# Editing a minibinder against a DUF3247 domain-containing protein

The target is a DUF3247 domain-containing protein from Gammaproteobacteria.

Target sequence: MTEAPQHLYTRQADIARMEALIQQLPDEVSVEIQLADGGSITGTVPARPTVQVFRDADGHEGFNAVVRIDDSKRPNVVHYLWLDRIATVTVLGSS

Starting minibinder: MTLRELFELSQGATIKEAEAILAELEKFAANAKSKDMPGLSKERLRITLESKIALLEAMEEAAQ

This is the structural model for those sequences.
């Protein structure tokens, strides 16, 4: 019935991909994020994400990460993103 | 409870469990940082839990 495991990853290759993305997302970094479904977000990362365990409604567990991006172009706009939905990260600067 | 223990409890947490962990986290000083897990602080864990809740709520809405 559902597509519930889309954000739940158990394979080492998927976890390694998340960790590679996390390396580009240190605290207070300025980035342009290209989303997997098309579109982009430009903003800053207030807190480096970490790989975590998530559980779906059916009780299946897997790994993902979440990141908050504070939009740099629109005041008071915050984005919450699953790391598996990020295609690329382009670092704009970190001071 | 320590910040590391709260982080570990958050693994696999439901929305209700994550909200309970946030309530426990509020008892810590605003500038609290973990000695056991470098990089873990009250502020980082708060942002992480709030982000997790937001995304889990979105998933529940999509599933209904």
């Amino acid at each position: 019935m559902t597509e519930a495991p889309q954000h739940l990853y158990t394979r080492q290759a998927d976890i390694a991909r998340m960790e590679a993305l996390i390396q580009q997302l240190p605290d207070e970094v300025s980035v342009e994020i290209q989303l997997a479904d098309g579109g982009s977000i430009t903003g800053t990362v207030p807190a480096r994400p970490t790989v975590q365990v998530f559980r779906d409604a059916d009780g299946h567990e897997g790994f993902n990460a979440v990141v908050r991006i504070d939009d740099s172009k629109r005041p008071n706009v915050v984005h919450y993103l699953w790391l598996d939905r990020i295609a690329t990260v382009t670092v704009l600067g970190s001071s | 409870m320590t910040l590391r223990e709260l982080f570990e409890l958050s693994q696999g947490a439901t929305i209700k469990e994550a909200e309970a962990i946030l309530a426990e986290l509020e008892k810590f000083a605003a500038n609290a940082k973990s000695k056991d897990m470098p990089g873990l602080s009250k502020e980082r864990l708060r942002i992480t839990l709030e982000s997790k809740i937001a995304l889990l709520e979105a998933m529940e809405e999509a599933a209904q």

All structures and binding outcomes here are computational predictions, and none has been measured.

1. Binder edit L55F, in helix 3, gives a poorer predicted binder than the starting design, which remains the incumbent. Both side chains lie against target V66, Y80, L81 and W82. Elsewhere, contacts with target Q52 increase, while binder R44 loses target A47 and binder M59 loses target H7. The rigid ring may fit this hydrophobic patch only by shifting the helix.

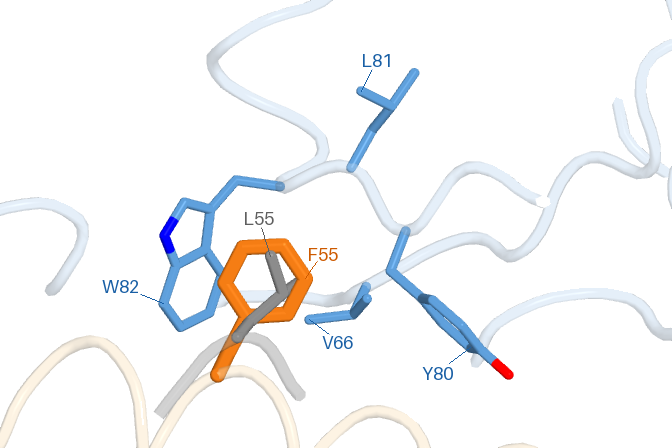
L55F beside target V66, Y80, L81 and W82, with the old side chain gray, the new one orange and target residues blue. Only one of the repeated predictions is pictured each time, with dashes for its possible hydrogen bonds; the discussion ignores those that don't recur across predictions.

2. With R44Y, also in helix 3, predicted binding is reduced. Arginine forms a salt bridge with target D27 and touches A47. Tyrosine keeps A47 but trades the bridge for packing against target R48 and a hydrogen bond to its backbone, an arrangement that apparently suits this site less well.

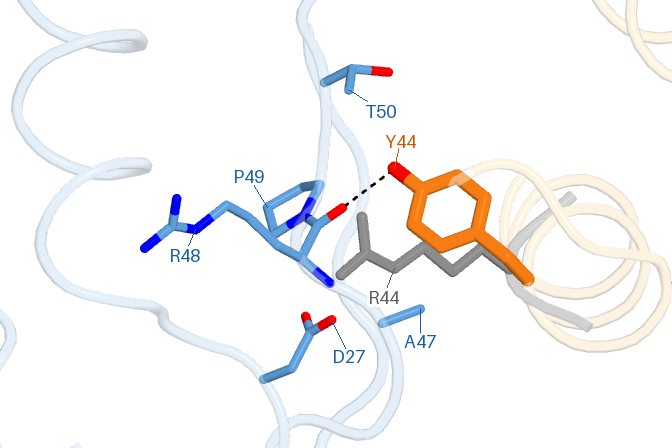
R44Y with target D27, A47 and R48.

3. K52R, in helix 3, improves predicted binding and becomes the incumbent. Like lysine, arginine hydrogen-bonds to target Q52 and the backbone of V53, and rests against target F54. Its broad guanidinium group may offer better bonding geometry, but the contacts alone do not explain the gain.

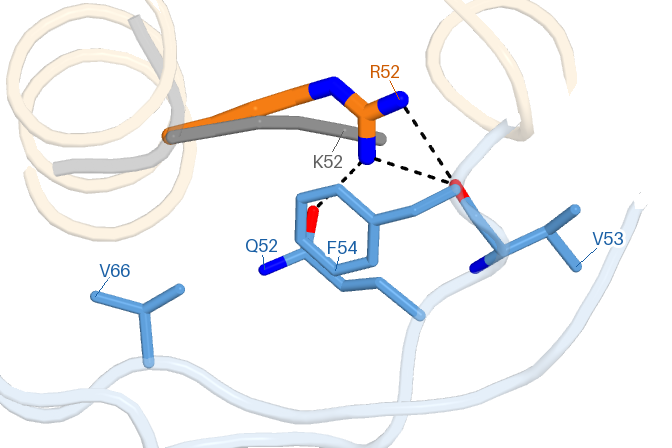
K52R beside target Q52, V53 and F54.

4. Q64N leaves predicted binding essentially unchanged and is not kept. At the binder's C-terminus, neither amide makes a lasting contact with the target, so shortening the side chain probably matters little.

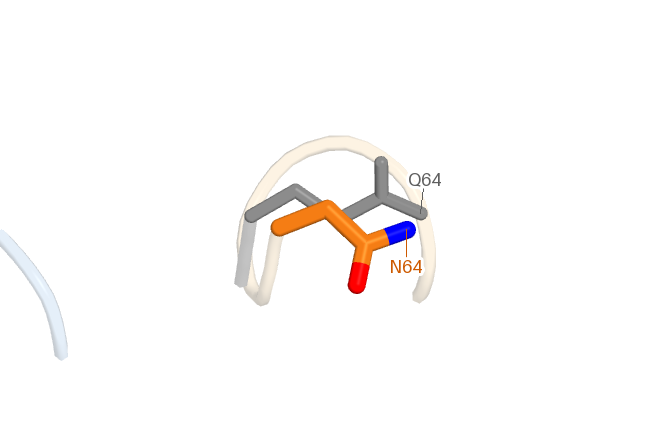
Q64N, with no target residue near enough to draw.

5. The L55V mutant is a better predicted binder and takes over as incumbent. Valine retains target V66 and W82, exchanging Y80 and L81 for T2 and F54. In helix 1, binder Q11 gains a hydrogen bond to target T50 and replaces binder G12 in pairing with the backbone of target V53. A compact, branched side chain may let both helices settle more favorably.

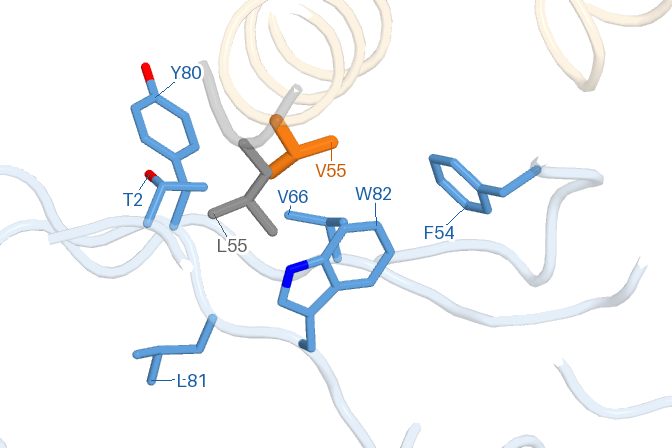
L55V among target T2, F54, V66, Y80, L81 and W82.

6. For I47F+A54L+V55S, all in helix 3, predicted binding is much weaker. Binder F47 keeps target P46 and A47 and adds R68, while binder L54 meets target Y80 as alanine does. Binder S55 holds only target W82, losing T2, F54 and V66. A small polar group on a hydrophobic patch is a plausible cause, though either enlarged residue could also contribute.

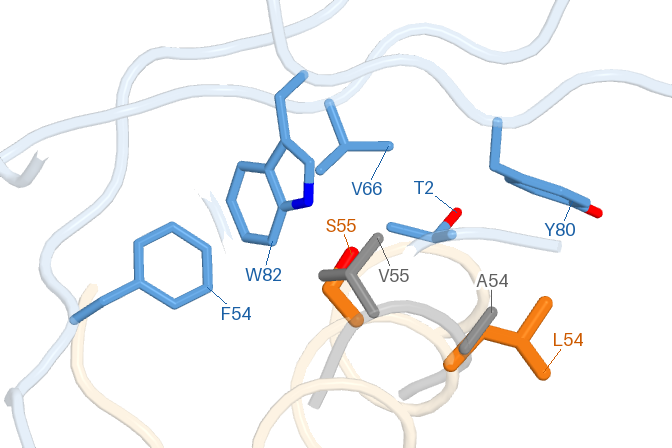
V55S and A54L with target T2, F54, V66, Y80 and W82.

7. S51L, in the middle of helix 3, makes a far poorer predicted binder. Serine touches target Y80, and leucine reaches V66 as well, but binder R52 loses its contact with target F54. The larger side chain may wedge the helix away from the target's strands, so added hydrophobic contact need not help.

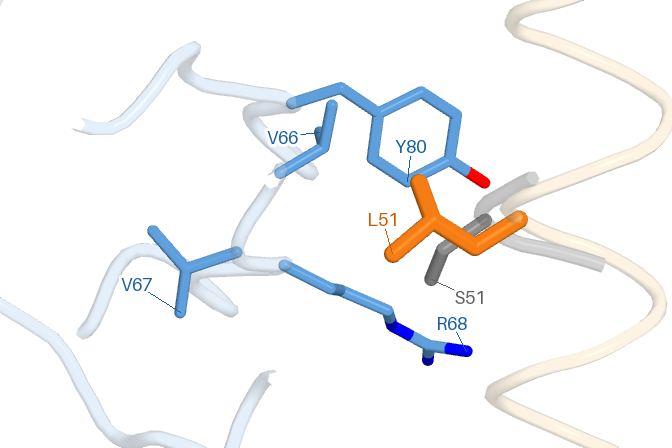
S51L beside target V66, R68 and Y80.

8. After M59L, toward the end of helix 3, predicted binding is about the same, and methionine stays. Leucine preserves the contact with target W82 but gives up A4 and P5, which suggests that these contacts near the target's N-terminus contribute little.

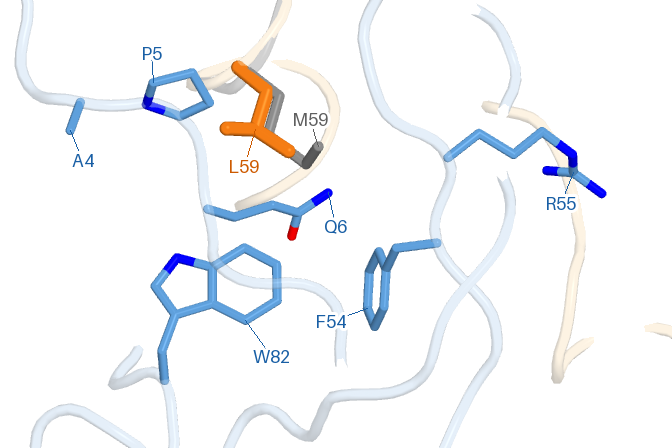
M59L with target A4, P5 and W82.

9. R44G has no appreciable effect on predicted binding and is not carried forward. The salt bridge to target D27 disappears, and glycine only grazes target A47. The bridge therefore looks dispensable, and the earlier cost of R44Y more likely comes from accommodating the ring than from losing the charge.

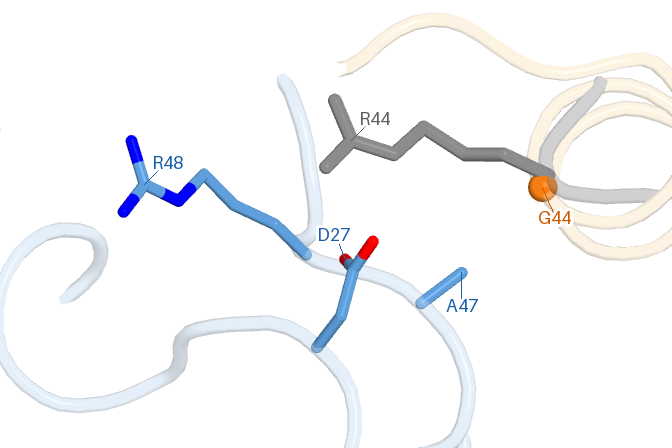
R44G near target D27, A47 and R48.

10. R52S yields a comparable predicted binder, so the incumbent keeps arginine. Serine still hydrogen-bonds to target Q52 but loses the V53 backbone bond and the packing against target F54. It also removes a positive charge from beside target R55, and binder G12 again pairs with target V53. Relief of repulsion and this adjustment in helix 1 may offset the losses.

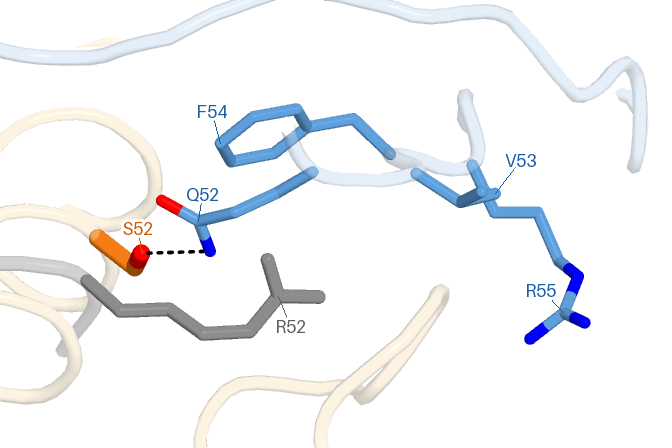
R52S beside target Q52, V53, F54 and R55.

11. With G12N+V55I+L56I, predicted binding is stronger, and all three edits enter the incumbent. Binder N12 keeps glycine's backbone hydrogen bond to target R55, adds one through its side chain, and touches target V53. Binder I55 trades target T2 for Y80 while holding F54, V66 and W82. Binder I56, like leucine, leans on target F54. Both the added polar contact and fuller coverage of the hydrophobic patch could help, but their contributions cannot be separated.

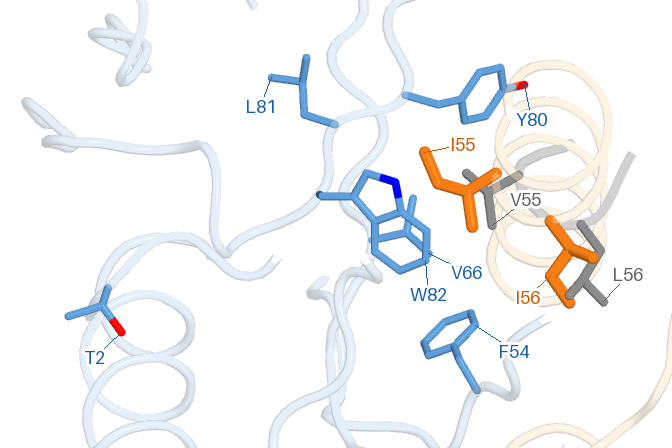
V55I and L56I among target T2, F54, V66, Y80 and W82.

12. S51W sharply reduces predicted binding. The incumbent's serine sits against target V66 and Y80, whereas the mutant cannot be placed reliably on the target, leaving its contacts unknown. Together with S51L, this suggests that there is little room at binder position 51.

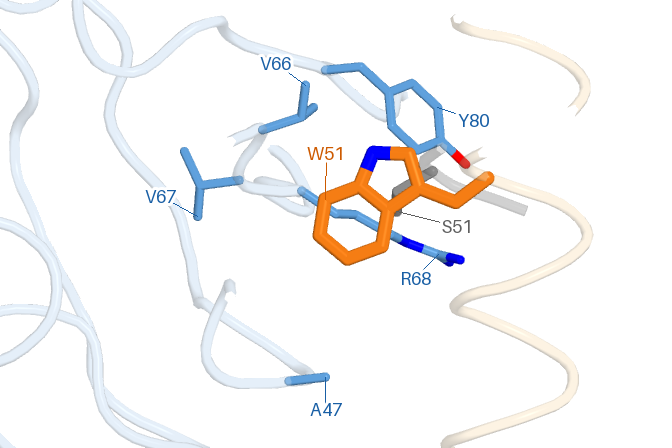
S51W with target V66, R68 and Y80.

13. The T14L+R44L+M59Y mutant is a much poorer predicted binder. In the incumbent, loop residue T14 has no persistent target contact, R44 engages target D27 and A47, and M59 touches target W82. No dependable bound arrangement emerges for the mutant, and the loss cannot be assigned to any one edit. Positions that tolerate one substitution, as 44 and 59 do, may not tolerate others in combination.

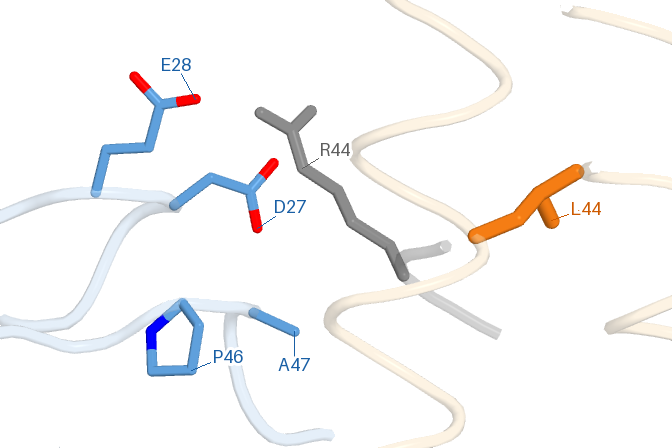
R44L, overlaid on the incumbent's pose, near target D27, E28, P46 and A47.

14. With I47E, predicted binding is greatly reduced. Isoleucine nestles against target P46, A47 and R68. Glutamate could in principle pair with that arginine, but the model finds no convincing placement for this mutant. The site probably needs nonpolar packing, and partly burying a carboxylate means stripping away its water at a cost.

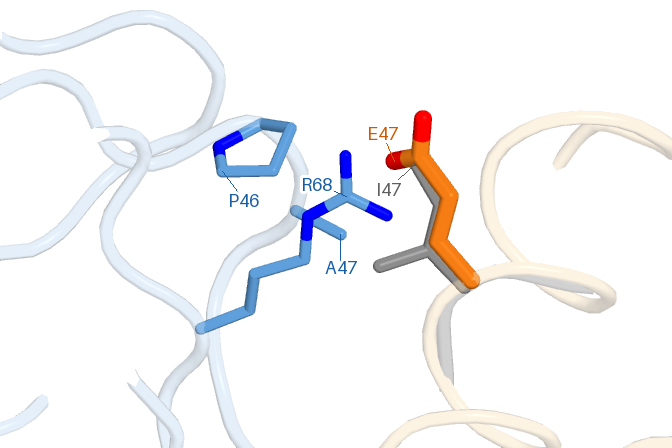
I47E, overlaid on the incumbent's pose, with target P46, A47 and R68.

15. I56A weakens predicted binding. Isoleucine reaches from helix 3 to target F54, while alanine makes no stable target contact. Binder I55 picks up target L81, but that apparently does not make up for the lost packing against the aromatic ring.

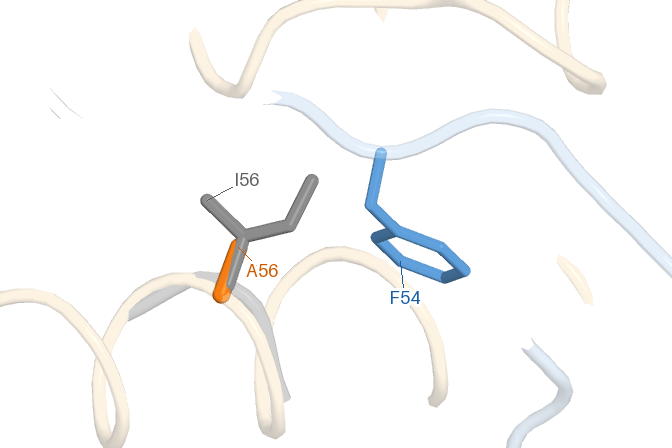
I56A beside target F54.

16. R52K gives a poorer predicted binder, so arginine stays. Lysine keeps the contacts with target Q52, V53 and F54 and avoids the close approach to target R55. However, binder Q11 loses target T50 and Q52, and binder I55 loses target F54, although helix 1 forms other hydrogen bonds. Arginine thus outperforms lysine in two backgrounds, perhaps through how the neighbors settle, since serine's showing argues against a need for charge.

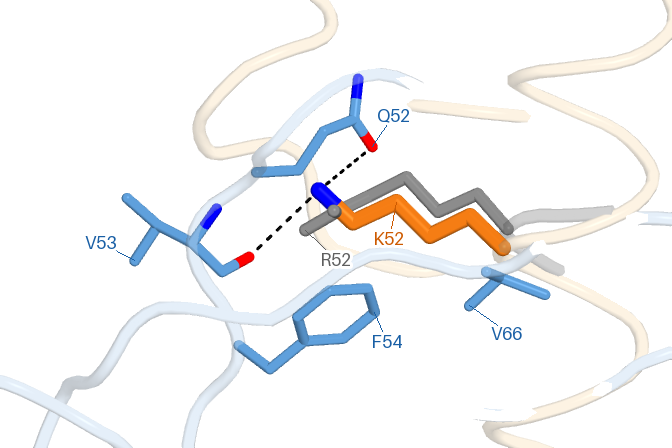
R52K with target Q52, V53 and F54.

The best design overall carries G12N+K52R+L55I+L56I and is a far better predicted binder than the start.

Final sequence: MTLRELFELSQNATIKEAEAILAELEKFAANAKSKDMPGLSKERLRITLESRIAIIEAMEEAAQ

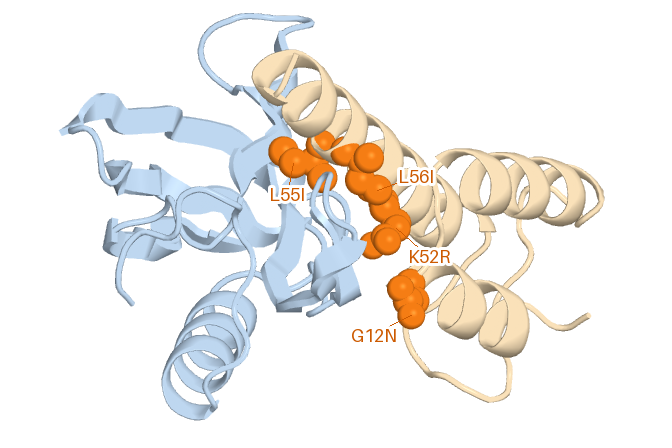
The whole final complex, with the target pale blue, the binder pale orange and side chains that differ from the start as orange spheres.

The predictions favor a binder whose helix 3 lays aliphatic side chains across the target's strands and adjoining loop. Binder position 55 suits a branched residue, valine or isoleucine, against target F54, V66 and W82. Position 56 needs enough length to reach target F54, and position 47 favors a nonpolar residue such as isoleucine against target P46, A47 and R68. Between them, binder position 51 does best staying small, as serine.

On the polar side, the predictions prefer arginine to lysine at binder position 52, facing target Q52 and V53, though serine does about as well as arginine where tried. In helix 1 of the best design, Q11 and N12 hydrogen-bond to target T50, V53 and R55, with their individual worth untested. The salt bridge from binder R44 appears optional. The binder changes to avoid, by these predictions, are bulk at 51, a negative charge at 47, tyrosine at 44, alanine at 56, phenylalanine at 55 and, less certainly, a small polar residue at 55.